The surface this nanobody covers lies on a transcriptional regulator from Pseudomonadota. It is made of helical segments and adjoining loops, where leucines and a phenylalanine sit among polar and charged side chains.

Target sequence: MNEDPRTIIGRRLKEAREYLNLSQEEAASFAKISRSAISLIENGQRKLDSVELMNLAKLYQKPIAYFTEENFSVEPNPMAAVLARSLSTLSENDQKELQQFAEFLVMRSKG

Starting nanobody: QVQLVESGGGLVQAGDSLRLSCAASGRTDDVKSMAWFRQAPGKEREFVAAIRLSDGSTYYADSVRGRFTISKDNAKNTVNLRMNSLKSEDTAIYYCAASPLRQLILLVNPELYSYWGQGTQVTVSS

A model of the two together, with the target as the first chain:
Amino acid sequence: MNEDPRTIIGRRLKEAREYLNLSQEEAASFAKISRSAISLIENGQRKLDSVELMNLAKLYQKPIAYFTEENFSVEPNPMAAVLARSLSTLSENDQKELQQFAEFLVMRSKG
Amino acid sequence: QVQLVESGGGLVQAGDSLRLSCAASGRTDDVKSMAWFRQAPGKEREFVAAIRLSDGSTYYADSVRGRFTISKDNAKNTVNLRMNSLKSEDTAIYYCAASPLRQLILLVNPELYSYWGQGTQVTVSS
């Protein structure tokens, strides 16, 4: 039985926030939404739009795919293949956003 | 909503000291930490120093530790950067930034700042 996507994404967001010892209030302030919205998102009870997800992924220093893909892989070669295929199907704006997020991750890894 | 204004930049000689100030105004109640970043020509913006406003805790980039001091004046919502023993490598535009986050180690990442100043030029001649 497949779990609801909102519940899966919400649980991953909660786990990422707690790993960094961030409060819901801090996440809410950064994302410029209410603390109650963070709580509902984490419980799978509120829709999360792409901008909100991008902001939370940025805060938690994880790629968007970490939250949205069932079997997100950390192996470089399989991941490079997935990214290449994803680029061929993404809009130009989404490709730019993906590139910017990837550059953030590279900077974090070197620091 | 929050405006940050830097001042104190200028042209100095290597070995000199300089003091930058950043004044925050507007709705500052969500600002929990403030920081300085710098950007040299052709380089990416680089973390310099951060301060948590509640308790004055500080965190410094290795390249400036021991030479630069970040401090705060809560009465004026002002954060200062005293830069001693300046080197030509310190030449950059210095930016003030503010964040609702308190964990200074995370705040080396410029994407975690919600507000930015316009920058002030610091030039260190040899």

Residues are numbered sequentially along each chain, not by an antibody scheme. All structures and outcomes here come from computation, and none has been measured in an experiment.

At the outset the nanobody meets the target through CDR3. Its Pro100 rests on the target's Ser29 and Phe30, Leu101 on Glu26 and Leu59, Glu111 on Lys58, and Leu112 on Phe30 and Leu59. The backbone of Arg102 hydrogen-bonds to the target's Glu26, and Gln103 bonds to the target backbone at Leu20 and Asn21. Every substitution is made in the nanobody, and each mutant is compared with the baseline, the best design up to that point.

## Mutant 1: L101N

With L101N in CDR3, predicted affinity is lower. Leu101 lies against the target's Glu26 and Leu59, whereas the asparagine mutant cannot be placed reliably. An amide of similar size is probably a poor partner for the hydrocarbon of Leu59.

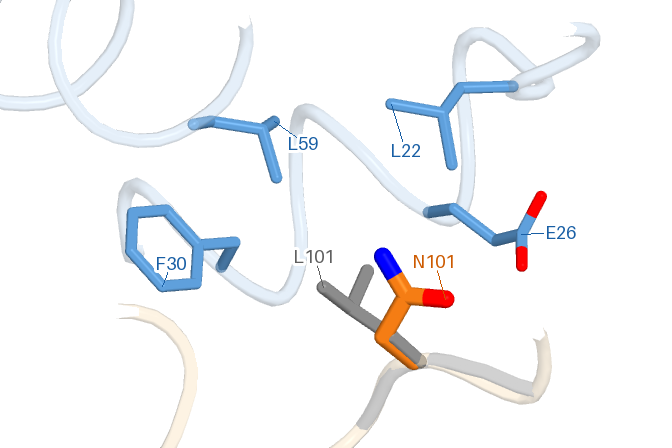
L101N overlaid on the baseline pose near target Leu22, Glu26, Phe30 and Leu59, with the old side chain gray, the new one orange and target residues blue. These views use one predicted model apiece and draw its polar contacts as dashes; some don't hold up in repeat predictions, and the text doesn't count them.

## Mutant 2: Q103V and L112F

The modelled interface deteriorates when CDR3 takes Q103V and L112F. Valine lacks the amide with which Gln103 can bond to the target backbone, and phenylalanine is bulkier than the leucine that fits against Phe30 and Leu59. No dependable pose emerges, and either substitution could be responsible.

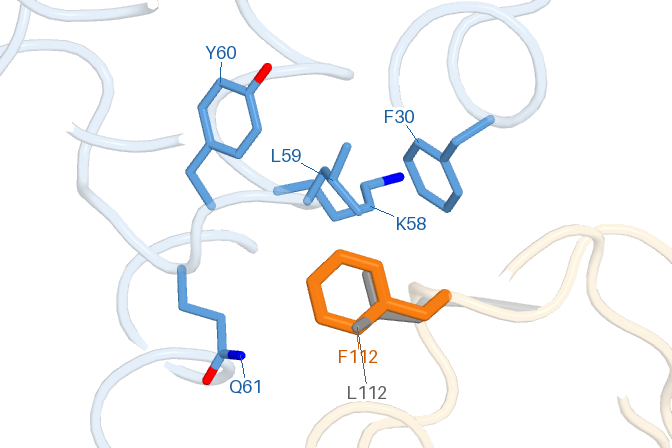
L112F overlaid on the baseline pose, beside target Phe30, Lys58, Leu59 and Gln61.

## Mutant 3: L101D and L106V

Pairing L101D with L106V in CDR3 lowers predicted affinity. Aspartate would put a negative charge beside the target's Glu26 and Leu59, while valine shortens a side chain that only grazes Leu20, Leu22 and Gln61. The charge is a plausible culprit, but the pose is uncertain and the effects cannot be separated.

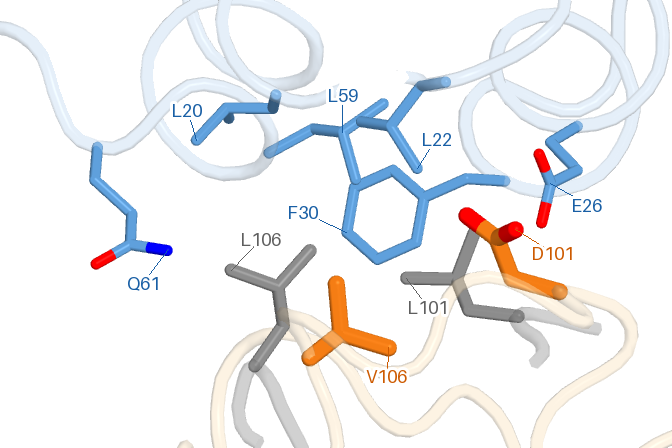
L101D and L106V overlaid on the baseline pose, among target Leu20, Leu22, Glu26, Phe30 and Leu59.

## Mutant 4: K32R

K32R, in CDR1, makes predicted affinity much higher. The nanobody's Lys32 has no consistent partner, but arginine hydrogen-bonds to the target's Ser29. Since the charge is unchanged, the gain probably comes from the reach and hydrogen-bonding geometry of the guanidinium group. This mutant becomes the baseline.

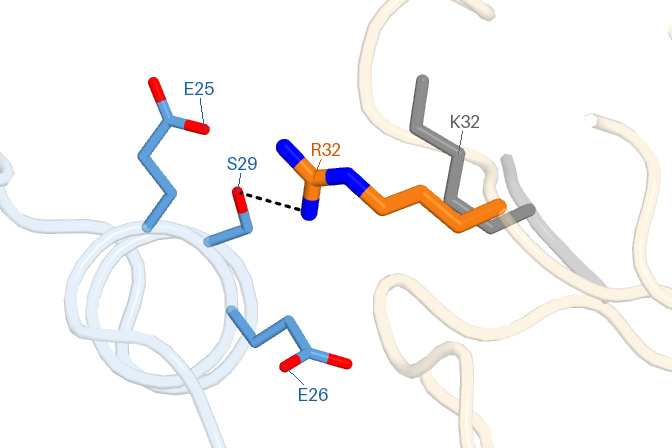
K32R beside target Glu25, Glu26 and Ser29.

## Mutant 5: L101F

The modelled interface deteriorates sharply with L101F. Leucine's contacts with the target's Glu26 and Leu59 give way to an unresolved binding arrangement. Taken with the asparagine result, this suggests that the site needs both nonpolar character and a particular shape, which a rigid ring does not supply.

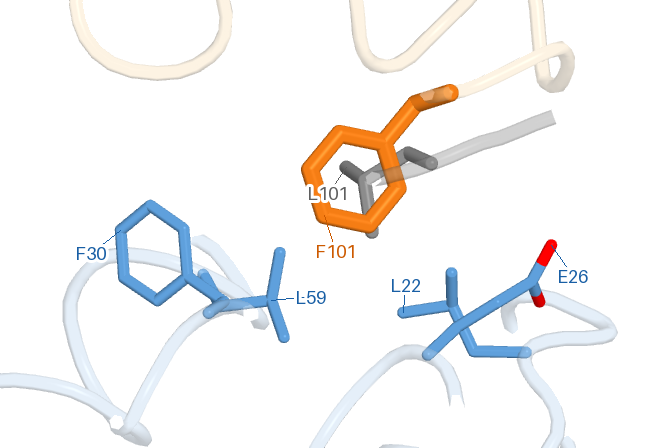
L101F with target Leu22, Glu26, Phe30 and Leu59.

## Mutant 6: L112I and Y115W

Predicted affinity is much lower for the CDR3 pair L112I and Y115W. Isoleucine moves the branch point of a side chain seated on the target's Phe30 and Leu59, and tryptophan enlarges one that just brushes the target's Lys32. Either might disturb the fit, but the mutant has no trustworthy pose to show which.

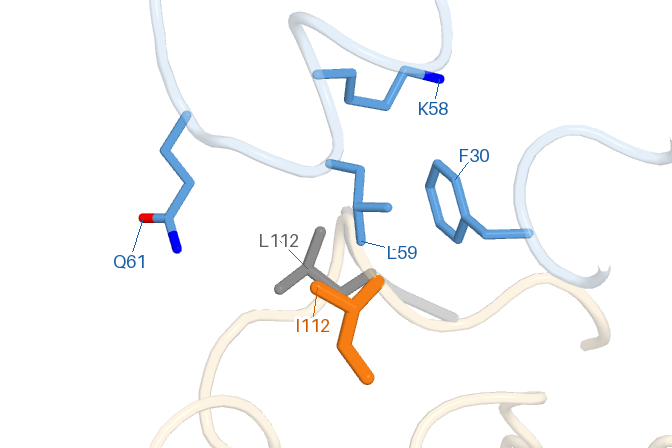
L112I overlaid on the baseline pose, beside target Phe30, Lys58, Leu59 and Gln61.

## Mutant 7: P100Y

P100Y brings a large fall in predicted affinity. Proline touches both Ser29 and Phe30 of the target, while tyrosine keeps only Ser29. The nanobody's Asp30, which rests on Ser29 in the baseline, also loses its contact. Proline's compact ring and constrained backbone probably give a fit that tyrosine cannot reproduce.

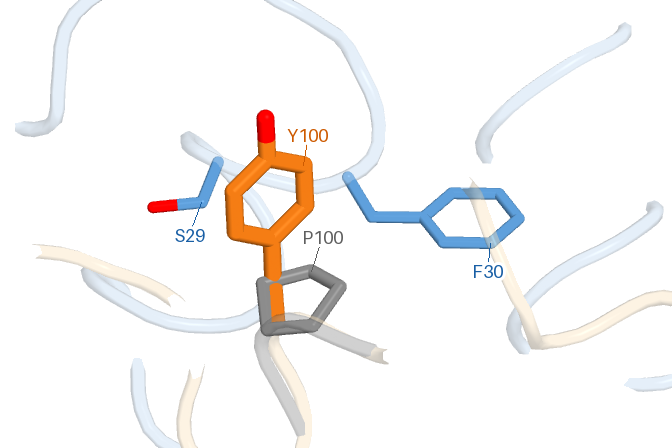
P100Y at target Ser29 and Phe30, with the baseline nanobody overlaid on the new pose.

## Mutant 8: L106M and Y113L

With L106M and Y113L in CDR3, the modelled interface improves. Leu106 leans on the target's Leu20 in the baseline, and methionine settles against Leu22 instead, while the nanobody's Leu101 gives up its contact with Glu26. Position 113 makes no lasting target contact as either residue. A flexible, nonpolar methionine may suit this leucine surface, though an indirect effect of Y113L is also possible. Both substitutions join K32R in the baseline.

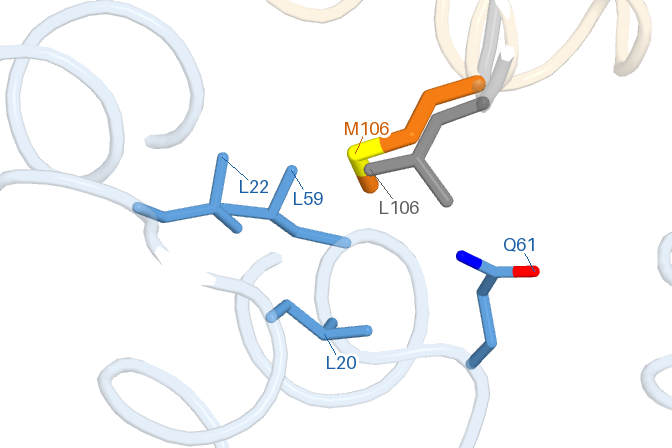
L106M near target Leu20, Leu22, Leu59 and Gln61, with the previous baseline overlaid on the new pose.

## Mutant 9: D30Y

Predicted affinity is lower with D30Y in CDR1. Aspartate sits against the target's Ser29, which tyrosine only skims. The large ring may be unable to tuck in as closely as a short side chain.

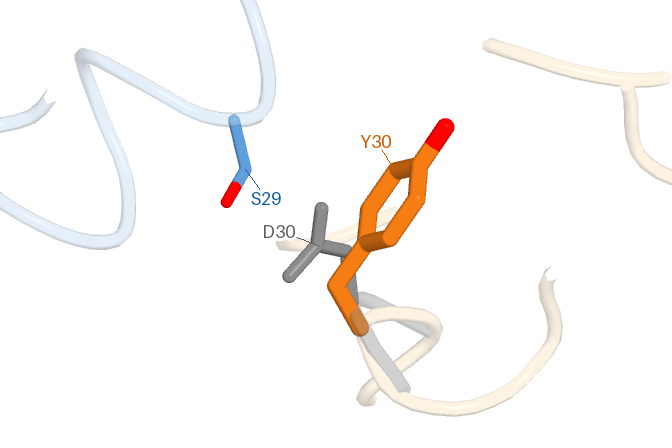
D30Y next to target Ser29.

## Mutant 10: N109L and Y115Q

Combining N109L and Y115Q in CDR3 makes the modelled interface deteriorate markedly. Asn109 has no persistent target contact, Tyr115 only brushes the target's Lys32, and the mutant's placement is uncertain. These contacts do not explain the loss, which might reflect a change in the loop's own shape.

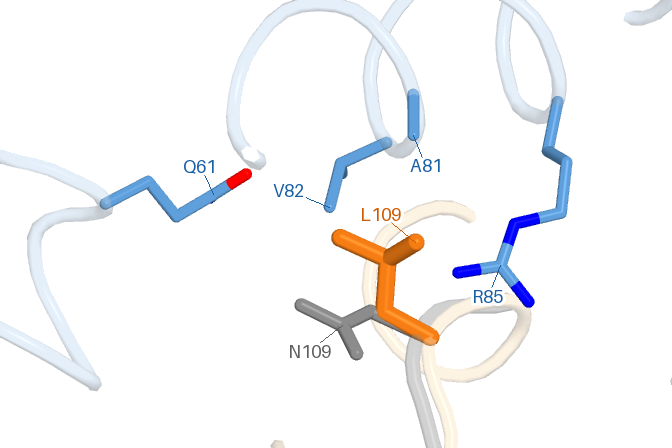
N109L overlaid on the baseline pose, near target Gln61, Ala81, Val82 and Arg85.

## Mutant 11: P100S

P100S leaves predicted affinity far lower. Serine retains the target's Ser29 but loses Phe30, and the nanobody shifts position. A small replacement thus loses the same contact as the large tyrosine, suggesting that proline's nonpolar ring or backbone restraint matters more than size alone.

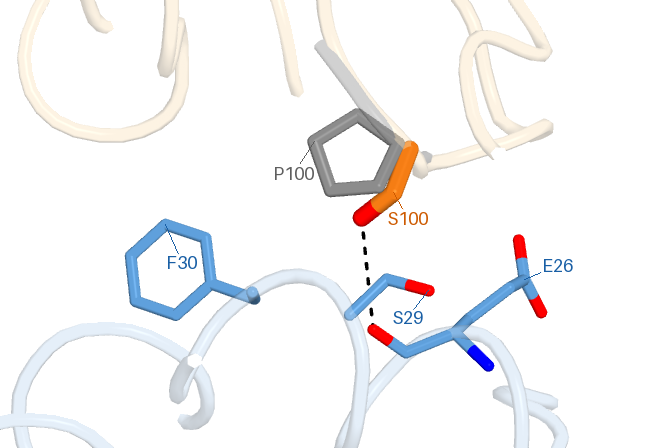
P100S with target Glu26, Ser29 and Phe30.

## Mutant 12: V108E

Predicted affinity is essentially unchanged by V108E in CDR3. Neither valine nor glutamate engages the target consistently, which probably explains why a new charge is tolerated. The substitution is not carried forward.

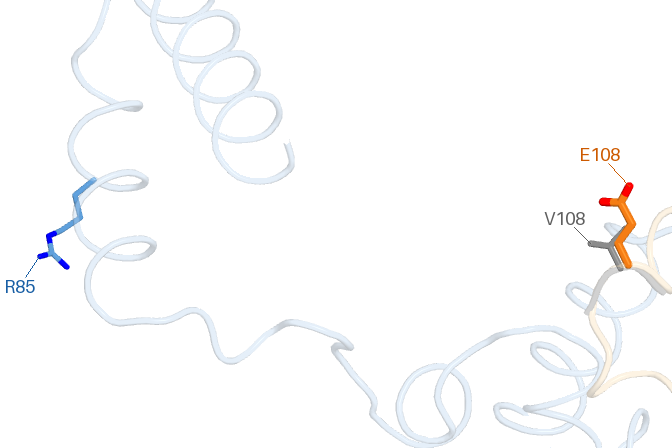
V108E and target Arg85.

## Mutant 13: P100L and S114L

The modelled interface deteriorates greatly under P100L and S114L in CDR3. The first removes proline's ring from the target's Ser29 and Phe30, and the second adds bulk where serine lightly touches Phe30. No reliable pose results. The loss is consistent with the earlier proline replacements, although Leu114 may contribute.

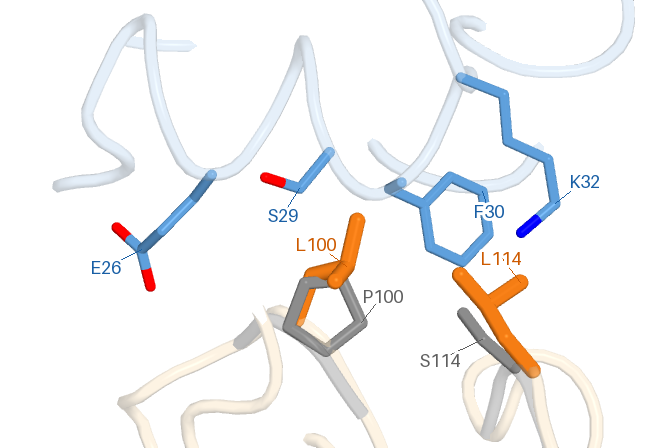
P100L and S114L overlaid on the baseline pose, near target Glu26, Ser29, Phe30 and Lys32.

## Mutant 14: D30N

With D30N, the modelled interface holds about steady. Asparagine lies against the target's Ser29 as aspartate does, so the negative charge appears dispensable. The baseline keeps Asp30.

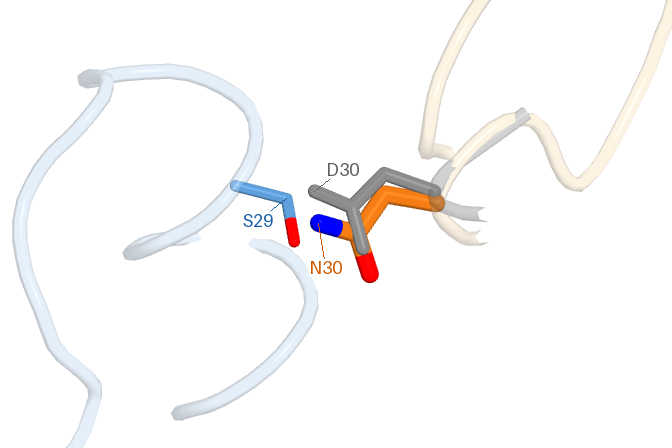
D30N at target Ser29, with the baseline nanobody overlaid on the new pose.

## Mutant 15: D30S and P100H

D30S and P100H together give much lower predicted affinity. Both original residues touch the target's Ser29, with proline also meeting Phe30, and the mutant finds no well-defined placement. Earlier results make the loss of proline the likelier cause, but neither substitution is tested alone.

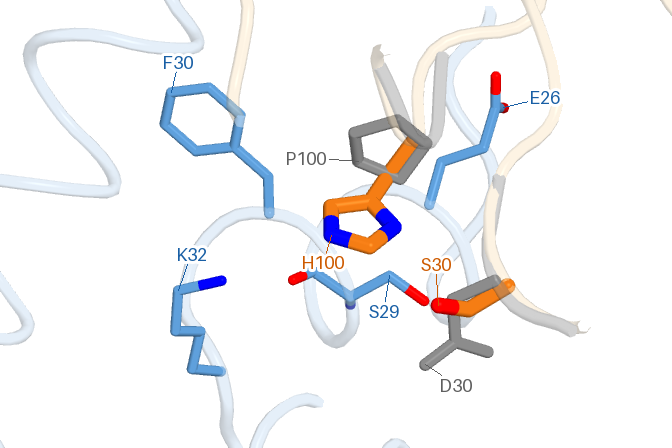
D30S and P100H overlaid on the baseline pose, near target Glu26, Ser29, Phe30 and Lys32.

## Mutant 16: R32F and L112F

Predicted affinity drops steeply with R32F and L112F. The nanobody's Phe32 cannot make arginine's hydrogen bond to Ser29 and finds no stable partner. Phe112 keeps the target's Phe30 and Leu59 and adds Gln61, while Leu101 gains Phe30. However, the nanobody's Asp30 leaves Ser29 and Met106 leaves Leu22. The added packing does not appear to offset these losses, though each substitution's share is unknown.

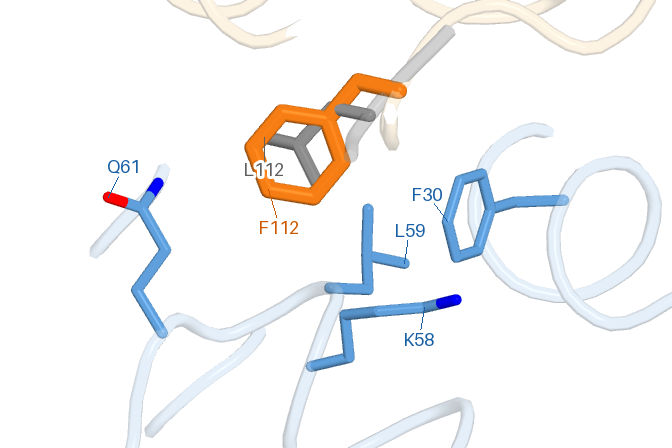
L112F among target Phe30, Lys58, Leu59 and Gln61.

## Mutant 17: D30P

D30P leaves predicted affinity about where it is. Proline maintains the contact with the target's Ser29, as aspartate and asparagine do, so compactness seems to count for more than polarity here. The baseline again retains Asp30.

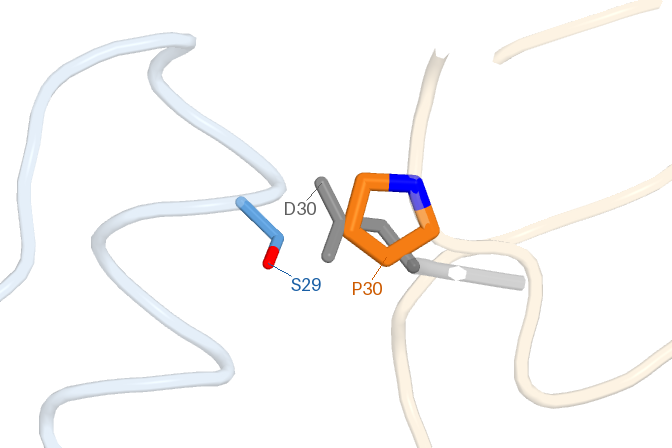
D30P beside target Ser29.

## Mutant 18: P110W and E111I

With P110W and E111I in CDR3, the modelled interface deteriorates substantially. Glu111 lies against the target's Lys58, whereas isoleucine only grazes Lys58 and Phe30, and the pose moves. Position 110 stays without a regular partner. Losing an acid beside lysine, or a proline that shapes the loop, could each account for the result.

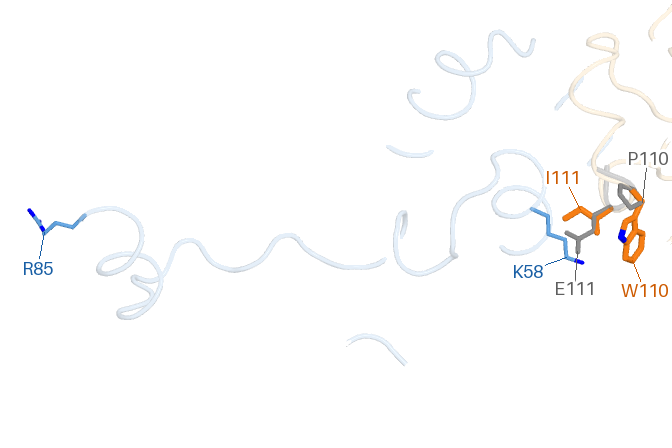
P110W and E111I with target Lys58 and Arg85.

## What the target wants from a binder

The best design is mutant 8, carrying K32R, L106M and Y113L. Its predicted affinity is much higher than that of the starting nanobody, and its interface is modelled with moderate confidence.

Final nanobody: QVQLVESGGGLVQAGDSLRLSCAASGRTDDVRSMAWFRQAPGKEREFVAAIRLSDGSTYYADSVRGRFTISKDNAKNTVNLRMNSLKSEDTAIYYCAASPLRQLIMLVNPELLSYWGQGTQVTVSS

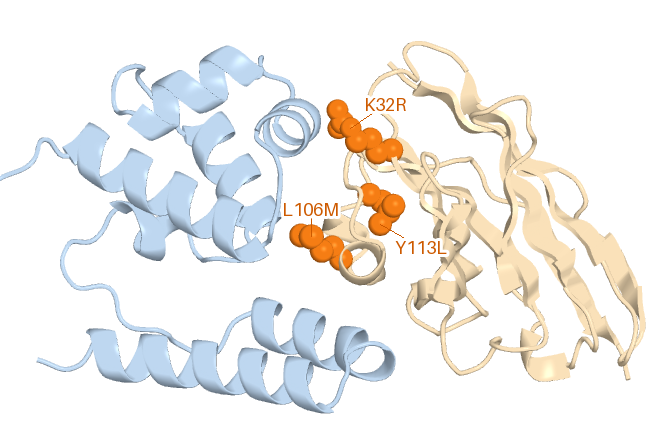
The whole final complex, with the target pale blue, the nanobody pale orange and the side chains that differ from the start as orange spheres.

The predictions favor a closely fitted nonpolar centre in CDR3, with Pro100 on the target's Ser29 and Phe30, Leu101 on Leu59, and Leu112 on Phe30 and Leu59. The evidence is firmest at 100 and 101, since Leu112 is only ever changed alongside another residue. Methionine at 106, against the target's Leu22, is favored in combination with Leu113.

Around this centre, the predictions favor arginine at nanobody position 32 to bond with Ser29, and a compact residue such as aspartate, asparagine or proline at 30. The best design also has Gln103 bonding to the target backbone, Glu111 against Lys58, and Arg102 forming a hydrogen bond to Ser23 and a salt bridge with Glu26, though none is tested in isolation. Position 108 tolerates glutamate.

The predictions argue against replacing Pro100, putting polar or aromatic residues at 101, or placing a bulky ring at 30. They also counsel care with CDR3 residues that have little target contact, because these may help hold the loop in shape.